Q: The target is Pentatricopeptide repeat-containing protein at1g62670 mitochondrial, from Phtheirospermum japonicum: MFKEGLCELDVVTYGIVIDGLCKAGNVAVAIELLRVMEKRRSCKPDTHIYSMVIDGLCKDRMIDSALKLFDEMSEKDIVPNVVTYSALICGLCNLSRWGEVKMLLEKMIDYKS

The starting nanobody, numbered sequentially along its chain, is: QVQLQESGGGLVQAGGSLRLSCAVSGSSFRLNSPGWYRQAPGKQREFVASINNKGTTIYRDSVKGRFTISRDNAKNTVYLQMNSLKPEDTAVYYCNAFEILDDPDELLRFYWGQGTQVTVSS

The two are predicted to dock like this:
Amino acid sequence: MFKEGLCELDVVTYGIVIDGLCKAGNVAVAIELLRVMEKRRSCKPDTHIYSMVIDGLCKDRMIDSALKLFDEMSEKDIVPNVVTYSALICGLCNLSRWGEVKMLLEKMIDYKS
Amino acid sequence: QVQLQESGGGLVQAGGSLRLSCAVSGSSFRLNSPGWYRQAPGKQREFVASINNKGTTIYRDSVKGRFTISRDNAKNTVYLQMNSLKPEDTAVYYCNAFEILDDPDELLRFYWGQGTQVTVSS
């Protein structure tokens, strides 16, 4: 059995590390790993990876960075899911940023339609 | 042998300014997203700001607009300009950096400075 990918990490390994970094409050490091994934042909970040980082950013009180990453998902045709929206809405509610909550709820309705 | 040395901390009155510096020595500028964390007594260490190799910055919400992170690659130094300081900014500030080694046995390597005290009196 030949392991040609032994020197390159797969998407599952990056996901595990990114999740651990976010839970430990090291979300800036998680973002840089996401950028490493973006440069790899076999390891592109998906909705799950983006949602983990966005949730970590919201929990660490970095909501503007979370919103920026959310806008990036659209630019890269990566479709947000309910986990993505829930993380952002919860973070914005905790900061009483109700205008932005309304805008995200409107985007959720448009996404489902 | 990468070493991070903070300087620029001190005592300042609320509304004042300080500039922290982090000099990086060793084989230093393969480091990704150098930045600053802080820890107040009895609290967990928290992220403050970081800047990547492209100059992209990330800030904790509570410091955005008041703090500015920058880097001088020629001097291997990262700076944190801290304006409009508040008593809640009182903490030990740590410079941090990391390397992405992309090795299944060691993906990341972290480097921490020894810390510099910032005290903001009311």

A: All structures and binding effects here are computed, and none has been tested experimentally.

Q: What does Y59G/F110M do to the nanobody?

A: Predicted affinity is about the same, so the starting design remains the reference, the best design so far. In CDR3, methionine rests against target V29 as phenylalanine does. CDR2 position 59 only grazes target M62 either way. Elsewhere, binder I58 gains contact with target A28, while binder N52 loses its hydrogen bond to target E32.

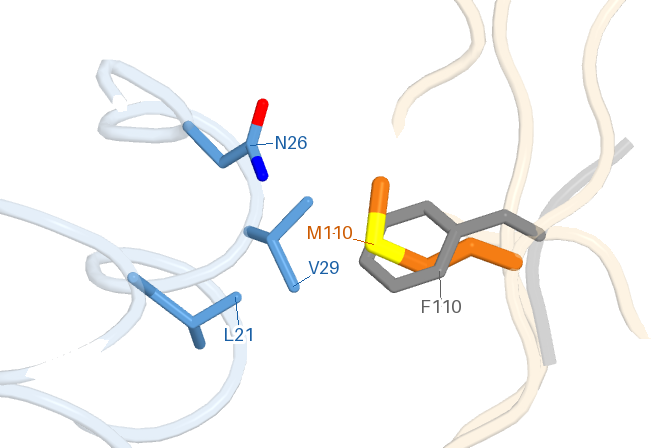
F110M, with the old side chain gray, the new one orange, and target L21, N26 and V29 blue. The close-ups each come from a single predicted structure, whose polar contacts are dashed; some don't hold up in repeat predictions, and the text doesn't count them.

Q: What about L108R?

A: It is predicted to bind far more weakly. This CDR3 leucine sits against target L21, V29 and L33, whereas arginine only skims the first two. Binder I100 also loses contact with target E32. A charged group probably suits this hydrophobic helical surface poorly.

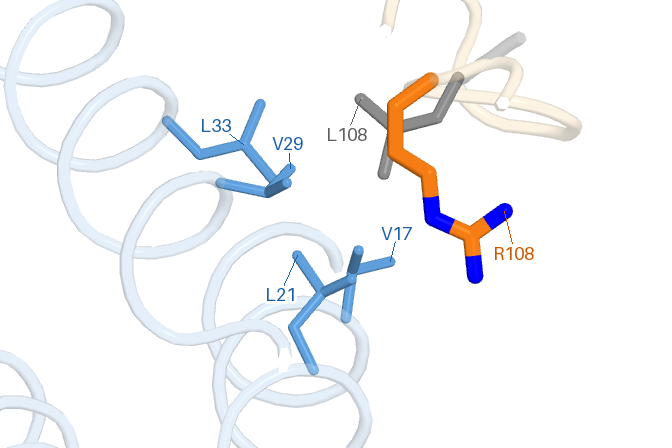
L108R beside target V17, L21, V29 and L33.

Q: How does S50F fare in CDR2?

A: Predicted affinity falls. Serine hardly reaches target A28, while phenylalanine presses on A28 and E32, and binder I100 loses its E32 contact. The ring may crowd its neighbors, so added contact need not mean a better fit.

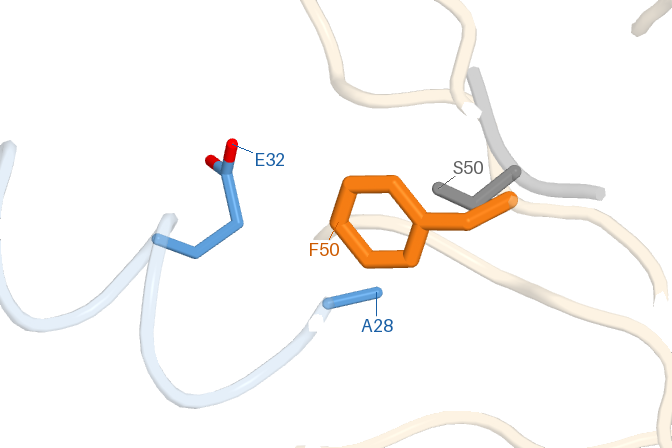
S50F with target A28 and E32.

Q: And I58L/L108V?

A: This variant is predicted to bind more tightly and becomes the reference. In CDR2, isoleucine only brushes target I31, M62 and S65, but leucine settles against A28, I31 and M62. The smaller V108 keeps target V29 and L33 while giving up L21. Leucine's different branching may fit better, though neither mutation is tested alone.

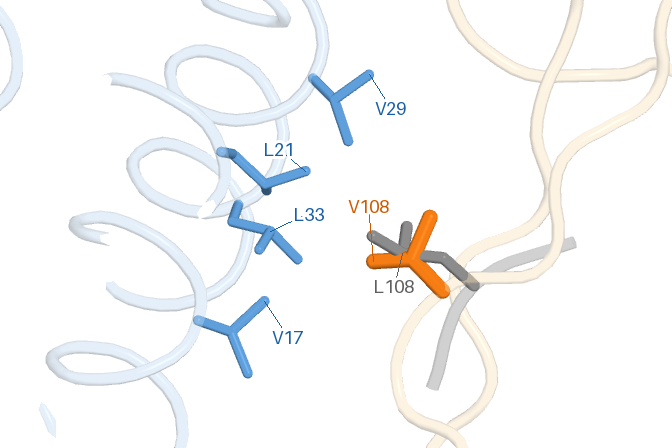
L108V among target V17, L21, V29 and L33.

Q: What happens with N52Y/K54M?

A: The pair is predicted to impair binding. Binder N52 hydrogen-bonds to target E32, whereas tyrosine makes only glancing contact with A28, I31 and E32. Position 54, also in CDR2, has no stable target contact either way. The lost hydrogen bond is a plausible cause, but the mutations are not separated.

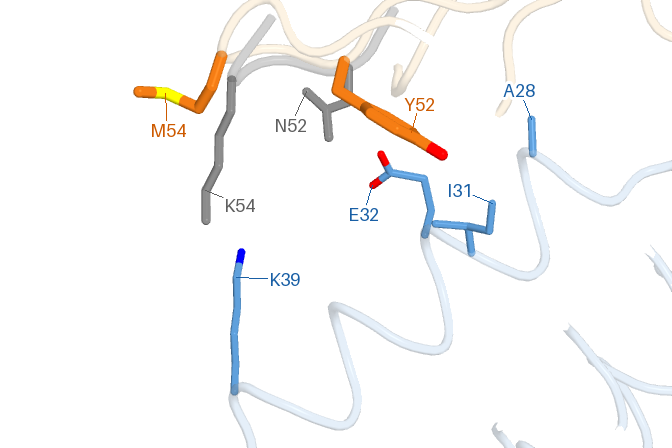
N52Y/K54M with target A28, I31, E32 and K39.

Q: What does F110I do?

A: It is predicted to be tolerated, and the reference stands. Phenylalanine lies against target L21, N26 and V29, which isoleucine scarcely reaches. Binder Y37 gains a hydrogen bond to the backbone of target G25, perhaps compensating.

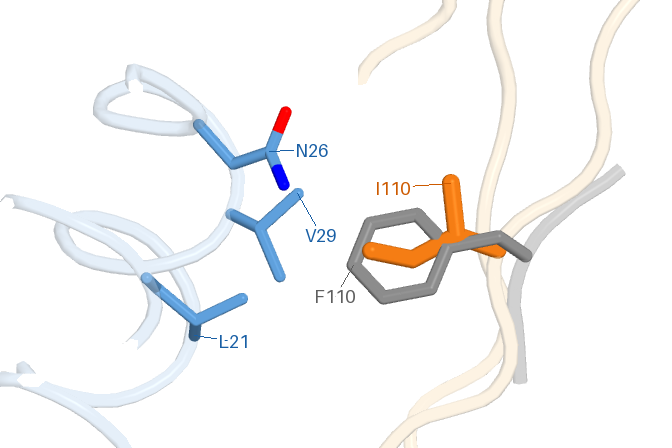
F110I near target L21, N26 and V29.

Q: And P34T, in CDR1?

A: Predicted affinity rises, and this variant becomes the reference. Neither residue has a steady contact with the target. Binder F98 gains contact with target A28, while binder S33 loses its hydrogen bond to target E32 and binder F110 leaves target L21. These shifts do not clearly explain the gain; replacing rigid proline may let the nearby backbone adjust.

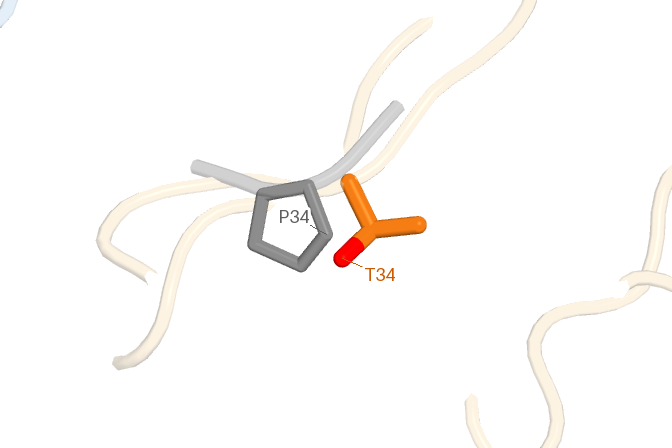
P34T, with no target residue close enough to draw.

Q: What about R30S?

A: Predicted binding is essentially unchanged, so the reference keeps arginine. Neither side chain at this CDR1 position steadily engages the target.

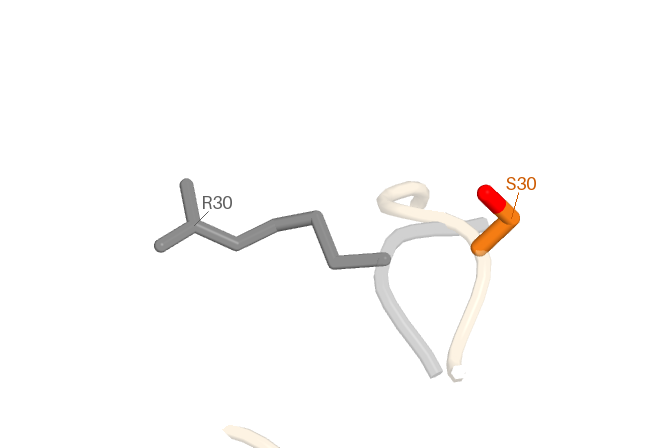
R30S, with no target residue within drawing range.

Q: How does Y59S/F98Y turn out?

A: It is predicted to bind more weakly. In CDR3, F98 lies against target A28, V29 and E32, and tyrosine loses A28. Position 59 still only grazes target M62. Binder D61 loses its packing against target I63, while binder F110 regains target L21. The added hydroxyl may fit poorly here, although Y59S could contribute.

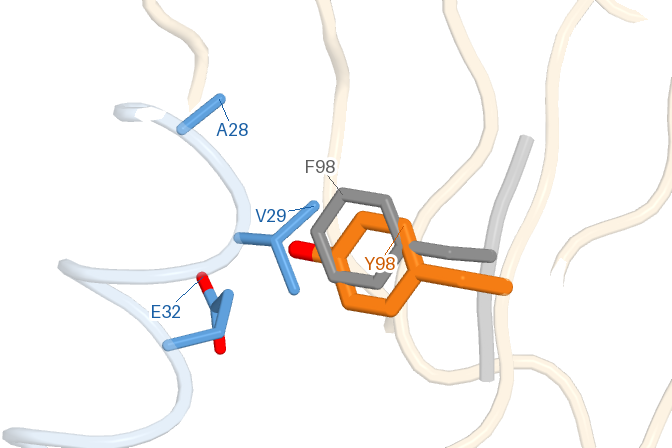
F98Y with target A28, V29 and E32.

Q: And F29S?

A: The mutation is predicted to be tolerated but is not carried forward. This CDR1 position has no lasting target contact before or after, which probably explains why losing the ring matters little.

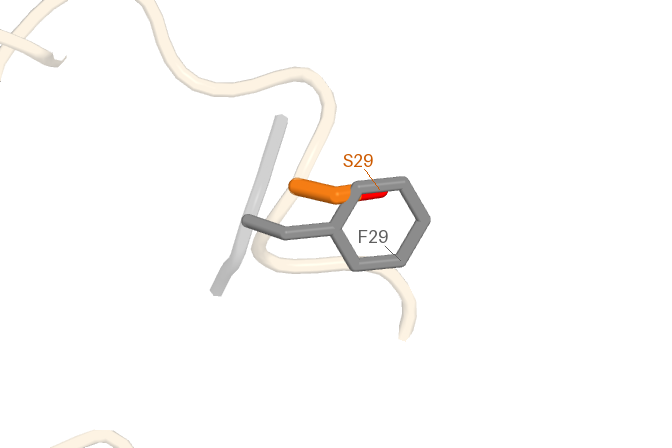
F29S, with no target residue near enough to show.

Q: What does P104V do?

A: Predicted affinity holds level, leaving the reference as it is. At this CDR3 position, proline and valine both offer target L9 a small nonpolar surface.

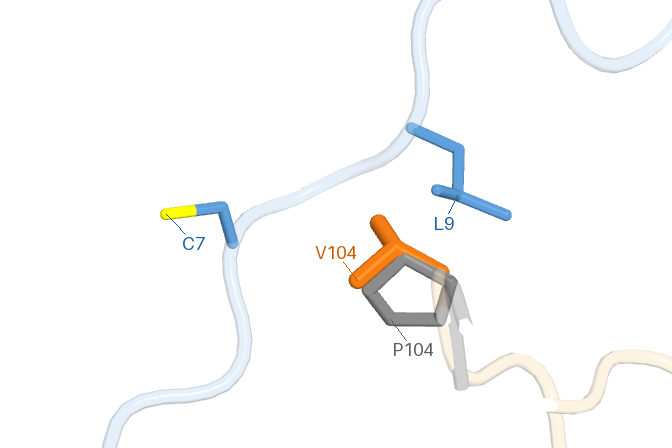
P104V beside target C7 and L9.

Q: What happens with N52L/L107Y?

A: The combination is predicted to be damaging. L52 touches target E32 but cannot replace asparagine's hydrogen bond. In CDR3, L107 contacts target V17 and L33; tyrosine keeps V17 and trades L33 for L6. Either loss could matter, despite a new contact between binder N32 and target E32.

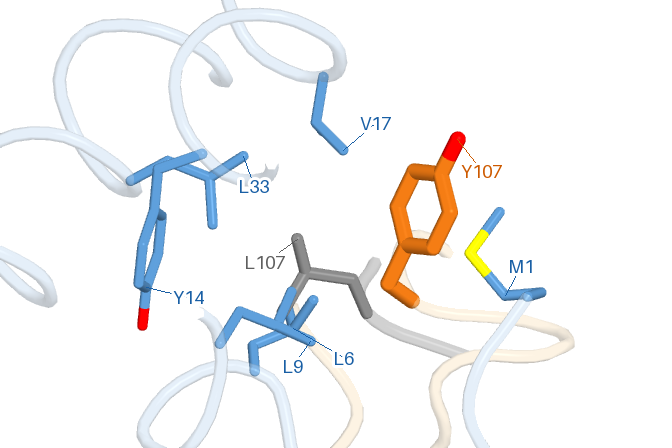
L107Y with target M1, L6, L9, Y14, V17 and L33.

Q: And L58N/L107Y?

A: Predicted affinity falls sharply. N58 keeps target M62 but loses A28 and I31, and Y107 meets target L9 and V17 instead of V17 and L33. Binder N52 gains packing against target E32. Disturbing both hydrophobic patches with more polar residues probably explains the drop, though each mutation's share is unknown.

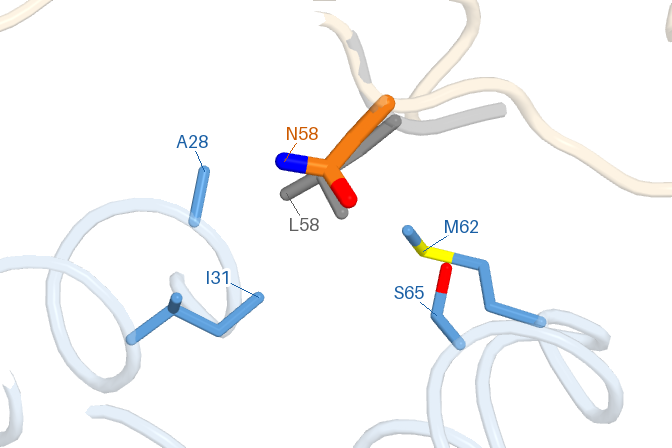
L58N near target A28, I31, M62 and S65.

Q: What about D102E, in CDR3?

A: Predicted binding hardly moves, and the reference keeps aspartate. The longer glutamate preserves the hydrogen bond to target Y14, adding contact with V36 and a salt bridge to R40. Binder N52 also comes to rest against target E32. The contacts do not explain the lack of gain.

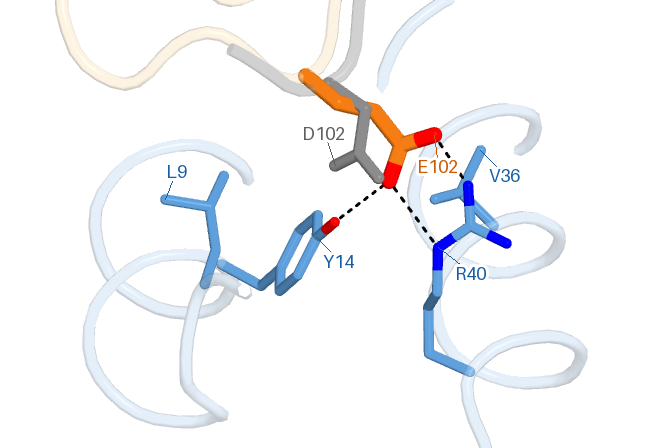
D102E with target L9, Y14, V36 and R40.

Q: How does L58M/L107E fare?

A: It is predicted to impair binding. M58 retains leucine's contacts with target A28, I31 and M62, while E107 keeps target V17 but loses L33. A carboxylate on that nonpolar patch is the likelier culprit, though it is not tested alone.

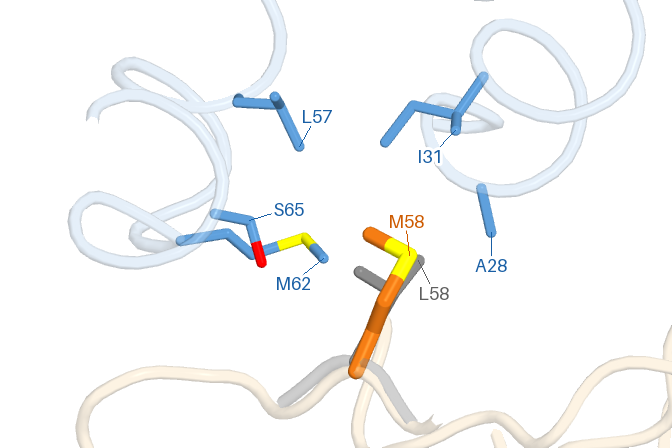
L58M among target A28, I31, L57, M62 and S65.

Q: And N32D?

A: This CDR1 mutation is predicted to be tolerated, and the reference is unchanged. Both side chains only brush target E32, perhaps too lightly for the like charges to matter. Binder N52 again picks up packing against target E32.

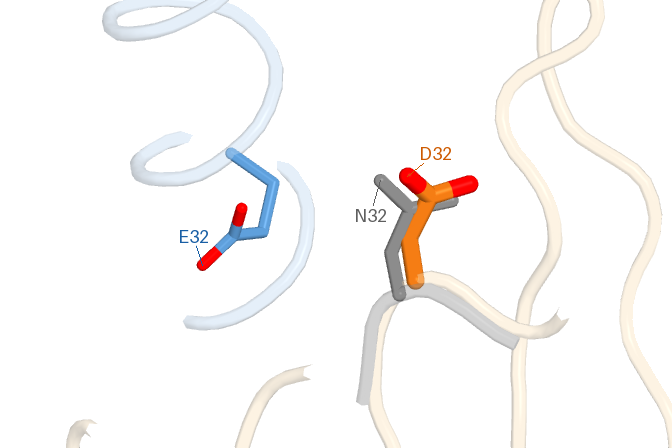
N32D beside target E32.

Q: What does Y59M/F98H do?

A: The variant is predicted to bind more weakly. H98 keeps target V29 but loses A28 and E32, and position 59 remains marginal to target M62. As with Y59S/F98Y, binder D61 loses packing against target I63 and binder F110 regains target L21. The smaller, more polar ring may cover this helix less well, but an effect of Y59M cannot be excluded.

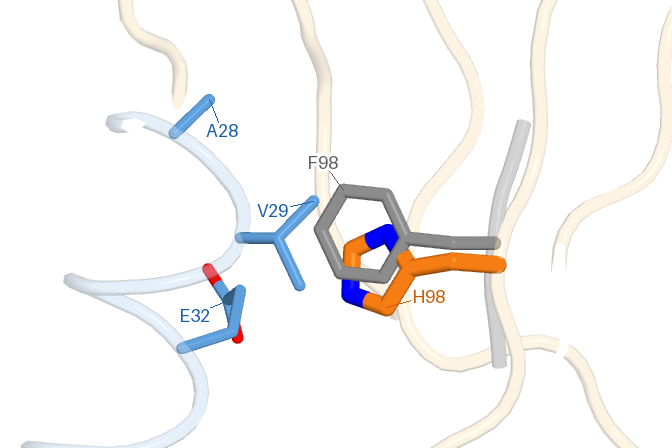
F98H with target A28, V29 and E32.

Q: Which design is best overall?

A: The one carrying P34T/I58L/L108V, which has a confidently modeled interface and is predicted to bind more tightly than the start: QVQLQESGGGLVQAGGSLRLSCAVSGSSFRLNSTGWYRQAPGKQREFVASINNKGTTLYRDSVKGRFTISRDNAKNTVYLQMNSLKPEDTAVYYCNAFEILDDPDELVRFYWGQGTQVTVSS

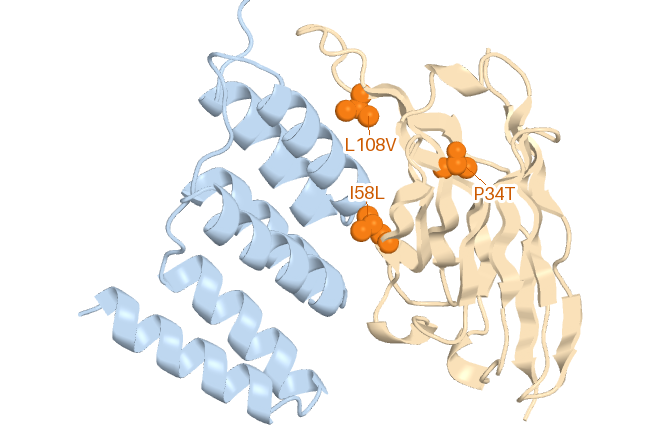
The final complex, with the target pale blue, the binder pale orange and the side chains of P34T/I58L/L108V as orange spheres.

Q: What does this target want from a binder?

A: The predictions favor well-fitted nonpolar side chains on its helices: leucine at binder 58 against target A28, I31 and neighboring M62; phenylalanine at 98 over A28, V29 and E32; and aliphatic residues at 100, 107 and 108 around target L33. They also favor threonine over proline at binder 34, apparently indirectly.

Polar contacts complete the modeled interface. Binder N52 hydrogen-bonds to target E32, and either acidic residue at binder 102 reaches target Y14. In the binder framework, Y37 bonds to target N26, while F47, R60, D61 and K64 engage the target stretch from D60 to D64. These framework positions, like binder 100, are never varied.

Binder 29, 30, 32, 104 and 110 tolerate the substitutions tried. The predictions disfavor arginine at 108 and a bulky ring at 50. Less certainly, because the evidence comes from paired mutations, they disfavor more polar residues at 58, 98 and 107, and replacing N52 with tyrosine or leucine.